The target was a DUF3806 domain-containing protein from Nocardia.

Target sequence: MNPRLQYRDWPGEAEGRLEWLRADLSDDIPLDFRDGTTLNELEAEVLRRFGEVAALDAPEVGPFVAGVATYLGELLIRRTGARWSWPVQPAAGDPPTLMLTADFDFEVVSPWDIIAAAVRDRTGTAFTAFVRRWDPVEQAAD

Starting binder sequence: STTVRVSVSGAISEEVRRRIQALARRFLRDNPEIYRDLLELLAASSSGSGRAYGEVTDPETGKQYFVEYELRPD

The two are predicted to dock like this:
């Protein structure tokens, strides 16, 4: 059995995962691709649903967690041109991660790690911090 | 048939790039079950390509590089 097939066509199904997530969330969290208000509101909802990291692994929350990971990944793609990619080593059913382009030395970024860190640290600002790591330099002149 | 393109991170000489690419391709040759699994992902992809990544250590220098495998039908 190929364990990676649970994520088959992951990039092609991104819109469907986001539509599911939007339907599951309050209208107050529109999941557009603009910064700031959506990320903090989304993170607050994640922290409300998950008291600890282990809860993220429950099968019944899989669609929600996959939707949040997709949203964070799509934001990174728009900011950096990153692409979804599967780890070959070690093998197994690891989910896809994001590989940044050569301009970023092919860095690998996992939105699942960002979600887990948010739940573990419970600061409420982990998603915003994640996205702002790749803000254009011109914004630093604010 | 399927084309495997290998991209290597960093500013490197062509000699290092070729060596790392060869090691990456050898990894797939030596692990046919992994290669077969990647081909199944390609077949399931609506984009017509599959992307995967790994790390390769240059045996001459000990440095580690991320490599990206792109699998596309010919």

All structures and effects on binding reported here were predicted by computation, and none was measured experimentally.

## Mutant 1: position 47

The first mutation, S to F at position 47 of the binder, left the ranking essentially unchanged. In this loop, serine had only grazed the target's D9, whereas phenylalanine lay against P11. The new contact, accompanied by a few shifts elsewhere, brought no net advantage, and the starting design remained the incumbent.

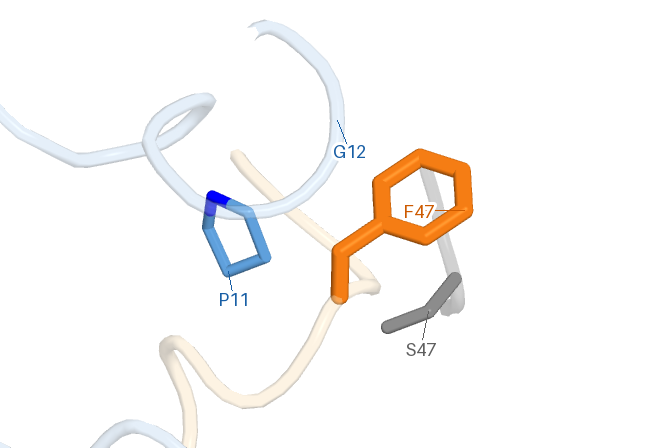
S to F at position 47, with the old side chain in gray, the new one in orange and target residues P11 and G12 in blue. These views use one predicted model apiece and draw its polar contacts as dashes; the text follows the consensus of the predictions, so the two can differ.

## Mutant 2: position 53

Changing Y to Q at position 53 gave a poorer predicted binder. From the binder's second strand, tyrosine had rested against the target's S85, W86, P87, M99 and V108 and hydrogen-bonded to T97, while its backbone paired with W86 and V88. The mutant could not be placed reliably, but a flexible, polar glutamine probably covered this largely nonpolar patch less well than a ring.

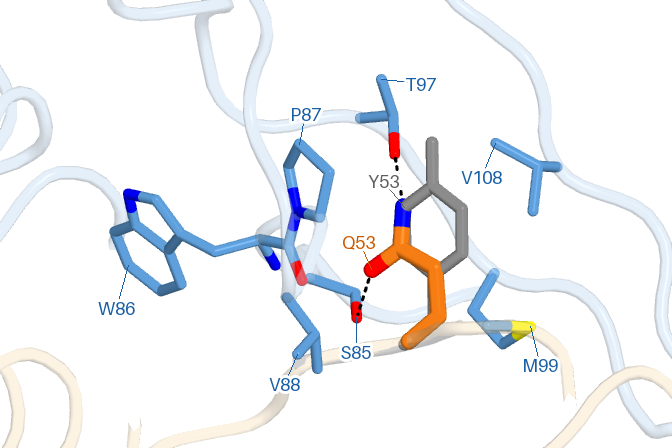
Y to Q at position 53, with target residues S85, W86, P87, V88, T97, M99 and V108.

## Mutant 3: position 68

With E to F at position 68, the design ranked far worse than the incumbent. This third-strand glutamate had formed a salt bridge with the target's R83 and touched M99. No dependable model of the new complex emerged, although the loss of a negative charge beside R83 was a likely cause.

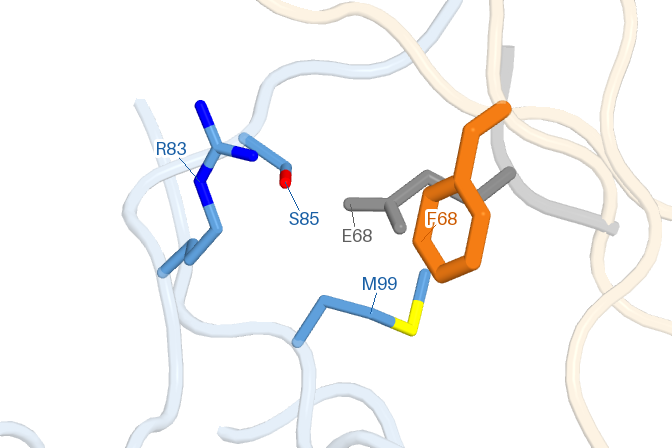
E to F at position 68, near R83, S85 and M99 of the target.

## Mutant 4: position 52

The mutant carrying A to E at position 52 ranked worse. Alanine, in the second strand, had hydrogen-bonded through its backbone to the target's S85. The mutant's binding geometry was uncertain; possibly a larger, charged side chain was hard to accommodate where the binder and target strands met.

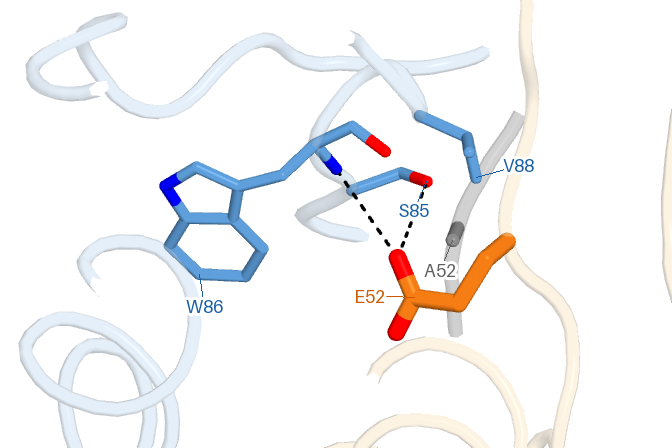
A to E at position 52, alongside the target's S85, W86 and V88.

## Mutant 5: position 27

Mutation of F to S at position 27 produced a much poorer predicted binder. The phenylalanine had reached from the first helix to the target's V88 and Q89. A small, polar serine presumably left that surface uncovered, though the mutant yielded no trustworthy arrangement in which to check this.

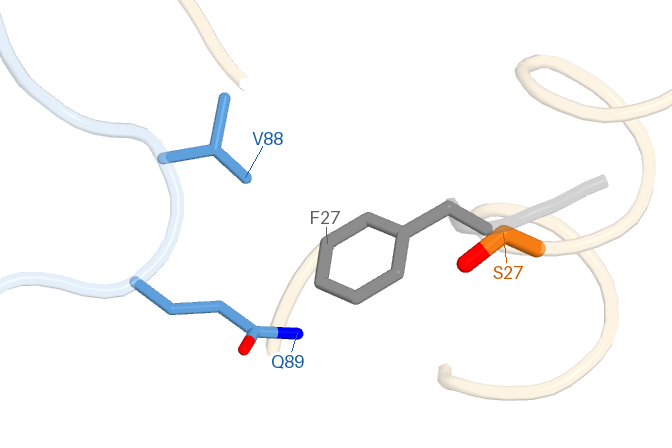
F to S at position 27, with target residues V88 and Q89.

## Mutant 6: positions 37 and 53

A double mutant, D to T at position 37 and Y to M at position 53, ranked worse than the incumbent, which was still the starting design. D37, in the binder's second helix, had contacted the target's N2 and formed a salt bridge with R4. Threonine removed that charge, and methionine removed the ring lying against the target's P87, M99 and V108. Either loss could have mattered, but their effects were not separated and the complex was not modelled with confidence.

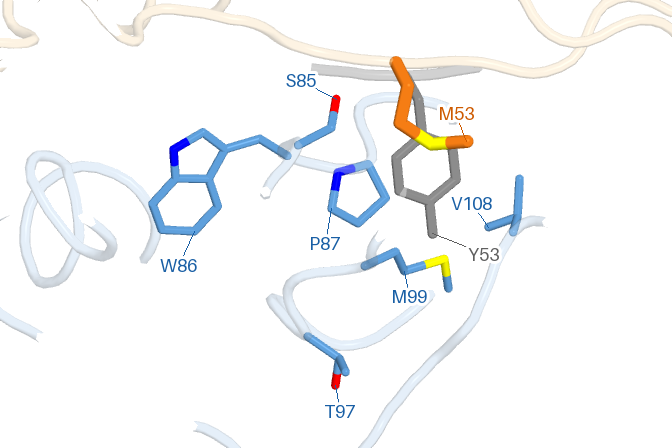
Y to M at position 53, among target residues S85, W86, P87, T97, M99 and V108.

## Mutant 7: position 51

Changing R to F at position 51 made a better predicted binder, which became the incumbent. The second-strand arginine had held its positive charge close to that of the target's R83. Phenylalanine preserved the packing against R83 and S85 and the backbone pairing with W86, and added a backbone hydrogen bond to S85. The gain plausibly came from relieving repulsion without giving up contact.

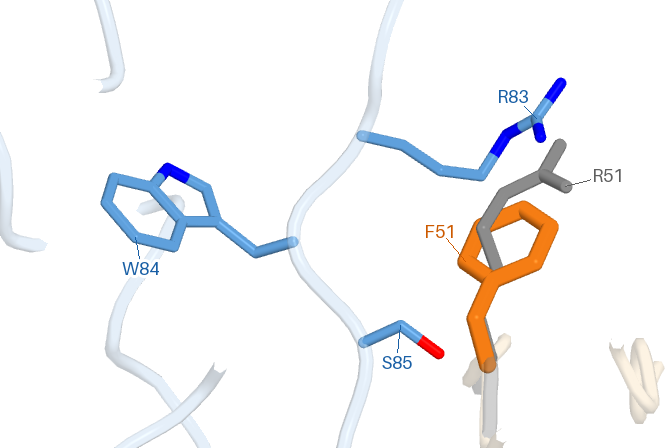
R to F at position 51, beside the target's R83, W84 and S85.

## Mutant 8: positions 53 and 66

The combination of Y to H at position 53 and F to L at position 66 ranked better, and both mutations were carried forward. Histidine retained the backbone pairing and most of tyrosine's packing, losing contact with the target's T97 but hydrogen-bonding to S85. In the third strand, leucine touched the target's M99 and E107 as well as F106 and V108, which phenylalanine had contacted in the incumbent.

Elsewhere, the binder's S9 gained hydrogen bonds to the target backbone at F104 and F106, and its G10 paired with F104, while binder positions 51 and 52 lost their backbone bonds to S85. The smaller side chains may have let the binder settle differently, but neither mutation could be credited alone.

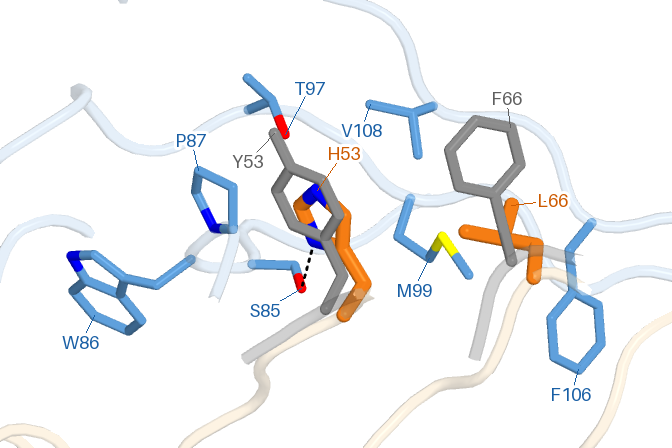
Y to H at position 53 and F to L at position 66, with target residues including S85, W86, M99, F106 and V108.

## Mutant 9: position 51

The mutation F to Y at position 51 made no appreciable difference to the ranking and was not retained. Tyrosine lay against the target's R83 and S85 and paired with the W86 backbone, just as phenylalanine had. Its added hydroxyl found no new partner on the target.

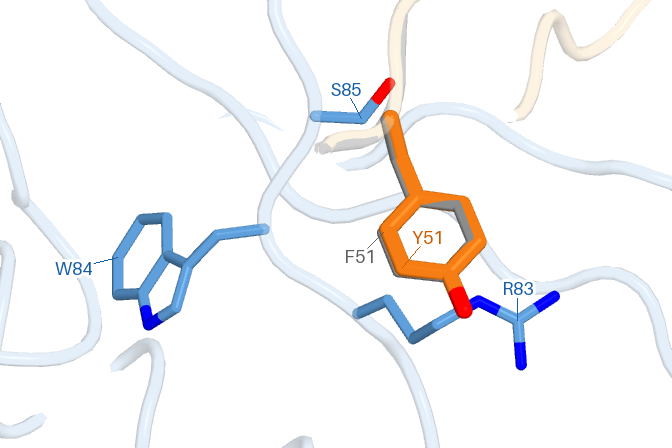
F to Y at position 51, with target residues R83, W84 and S85.

## Mutant 10: position 9

The design with S to V at position 9 was a far poorer predicted binder than the incumbent. This loop serine had touched the target's F106 and hydrogen-bonded to the backbone of F104 and F106. Valine is branched and has no hydroxyl, so it probably disrupted that polar attachment, although the mutant's placement was too uncertain to confirm it.

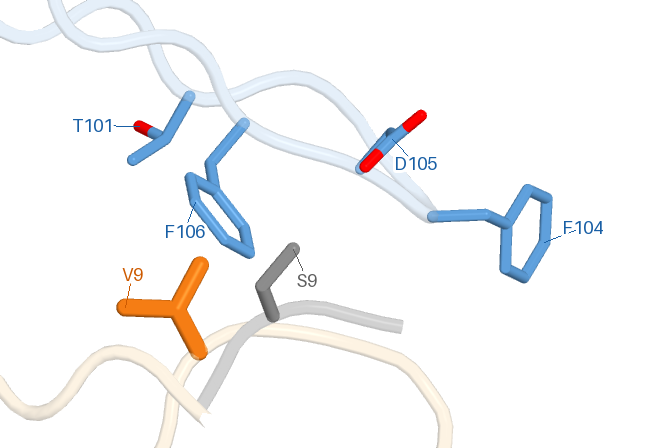
S to V at position 9, near the target's T101, F104, D105 and F106.

## Mutant 11: position 68

Mutating E to D at position 68 gave a comparable ranking, and the incumbent stood. The shorter aspartate kept the salt bridge with the target's R83 and also touched F106. Set against the large penalty for phenylalanine, this suggested that charge mattered more here than side-chain length.

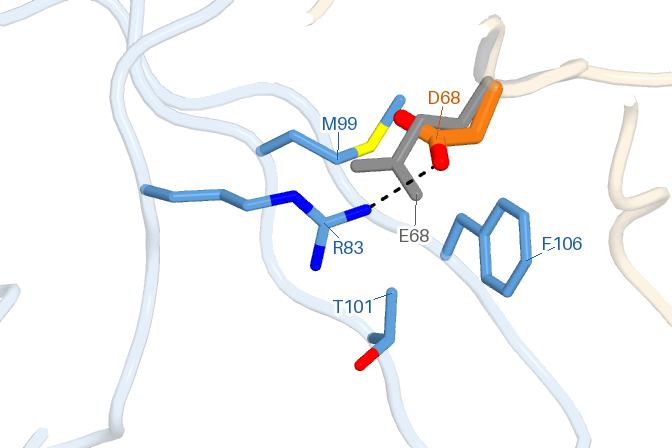
E to D at position 68, with target residues R83, M99, T101 and F106.

## Mutant 12: position 8

With V to Y at position 8, the design ranked about level with the incumbent and was set aside. The first-strand valine had only brushed the target's F106, and tyrosine made no persistent contact. The hydrogen bonds from the binder's S9 and G10 to the target backbone also disappeared. Given the sensitivity of position 9, the contacts did not explain why this carried no cost.

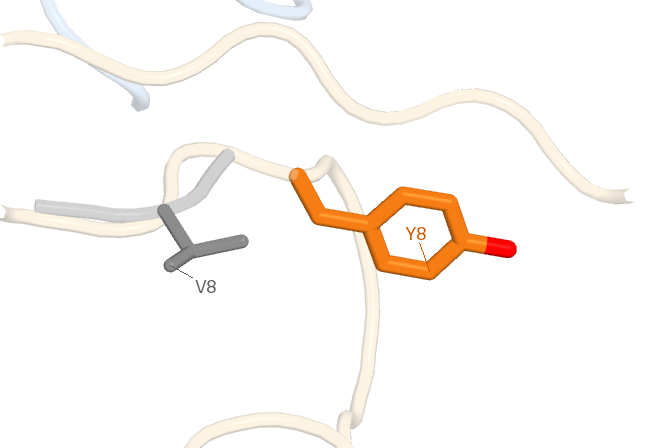
V to Y at position 8, with the old binder superimposed on the new pose and no target residue near enough to be drawn.

## Mutant 13: position 41

Predicted binding was much the same after L to V at position 41, so leucine stayed. From the second helix it had contacted the target's R4, L5 and W86. The shorter valine no longer reached L5 but kept the others, implying that this particular contact was dispensable.

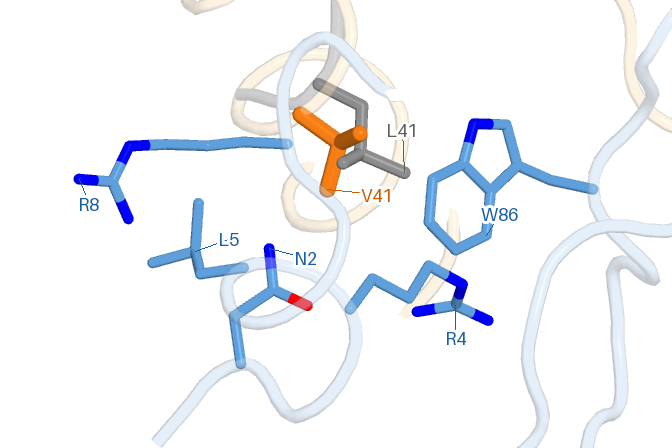
L to V at position 41, among the target's N2, R4, L5, R8 and W86.

## Mutant 14: position 50

The mutant bearing G to L at position 50 ranked better and replaced the incumbent. Glycine, in the second strand, had made no stable contact with the target, whereas leucine rested against its W86. Burying more of that tryptophan's nonpolar surface was a likely source of the gain, and replacing a flexible glycine may also have steadied the strand.

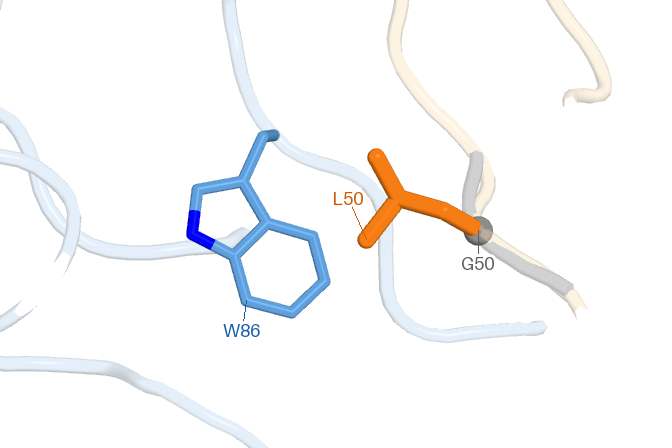
G to L at position 50, beside W86 of the target.

## Mutant 15: position 51

Changing F to L at position 51 yielded neither a better nor a poorer predicted binder, and phenylalanine was kept. Leucine reproduced the contacts with the target's R83, S85 and W86. Since phenylalanine, tyrosine and leucine all served, the position appeared to need uncharged bulk, with or without an aromatic ring.

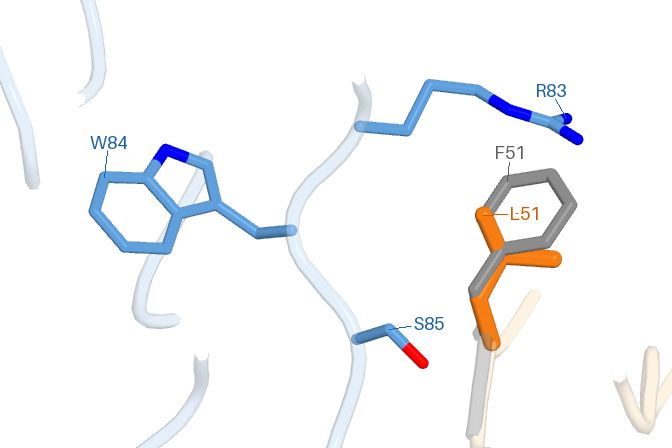
F to L at position 51, with the target's R83, W84 and S85.

## Mutant 16: position 10

The ranking hardly moved with G to Q at position 10, which was not adopted. The loop glycine had formed a backbone hydrogen bond with the target's F104, while glutamine had no lasting contact. That bond therefore seemed to contribute little by itself.

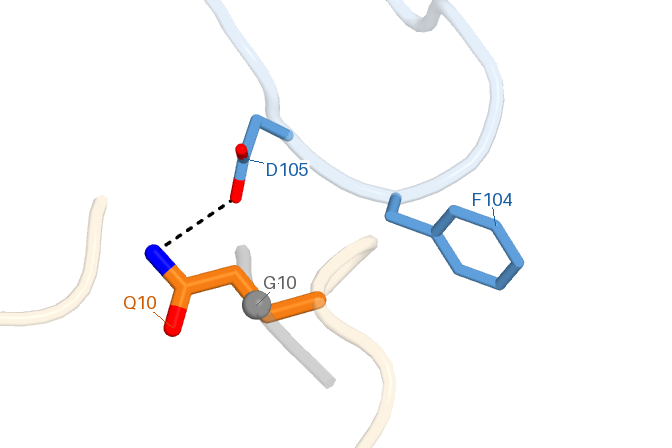
G to Q at position 10, near target residues F104 and D105.

## Mutant 17: position 53

The mutation H to W at position 53 ranked on a par with the incumbent, which remained in place. Tryptophan preserved the backbone pairing and hydrogen-bonded to the target's T97 instead of S85. It no longer packed against W86, and the binder's L66 lost contact with the target's M99 and E107. A larger ring was apparently tolerated, perhaps because these changes offset one another.

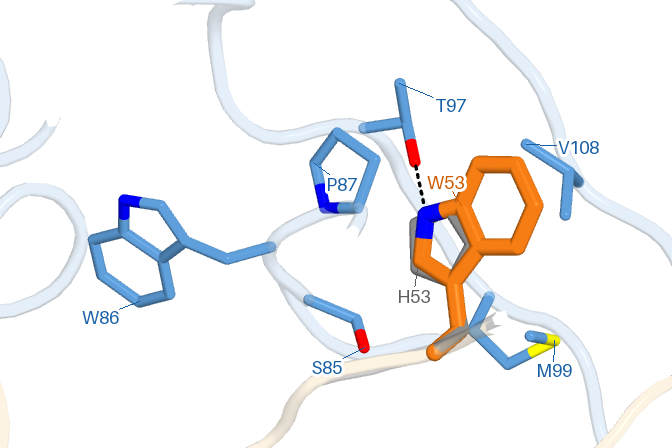
H to W at position 53, among the target's S85, W86, P87, T97, M99 and V108.

## Mutant 18: position 40

A change of E to D at position 40 gave a similar predicted binder and was not carried forward. The second-helix glutamate had hydrogen-bonded to the target's N2 and touched L5. Aspartate kept only the L5 contact, suggesting that the bond to N2 was of minor importance.

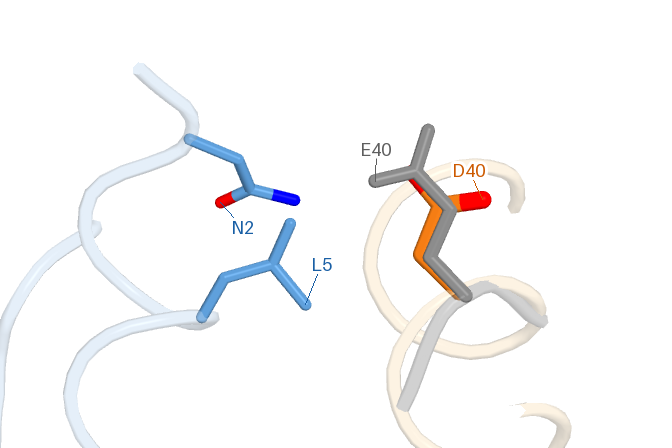
E to D at position 40, with target residues N2 and L5.

## The final design and the target's preferences

The best design overall ranked far better than the start. It carried G to L at position 50, R to F at position 51, Y to H at position 53 and F to L at position 66.

Final binder sequence: STTVRVSVSGAISEEVRRRIQALARRFLRDNPEIYRDLLELLAASSSGSLFAHGEVTDPETGKQYLVEYELRPD

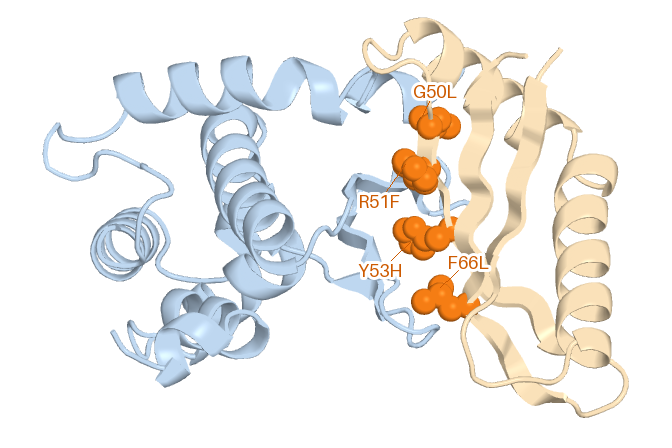
The whole final complex, with the target in pale blue, the binder in pale orange and the side chains that differ from the start as orange spheres.

The predictions favored a binder whose second strand paired with the target backbone at W86 and V88. Along that strand, they preferred a nonpolar side chain at position 50 against W86, uncharged bulk at 51 beside R83, and alanine over glutamate at 52. Position 53 appeared to need a ring against the target's P87, M99 and V108; histidine ranked well together with leucine at 66, and tryptophan did about as well.

Around this strand, the predictions favored a large hydrophobic residue at binder position 27 against the target's V88 and Q89, an acid at 68 to pair with R83, and serine at 9 next to the backbone of F104 and F106. Binder positions 8, 10, 40, 41 and 47 each tolerated the one substitution tried. The choices to avoid were a positive charge at 51, glutamate at 52, glutamine at 53 and, with the largest predicted penalties, valine at 9, serine at 27 and phenylalanine at 68.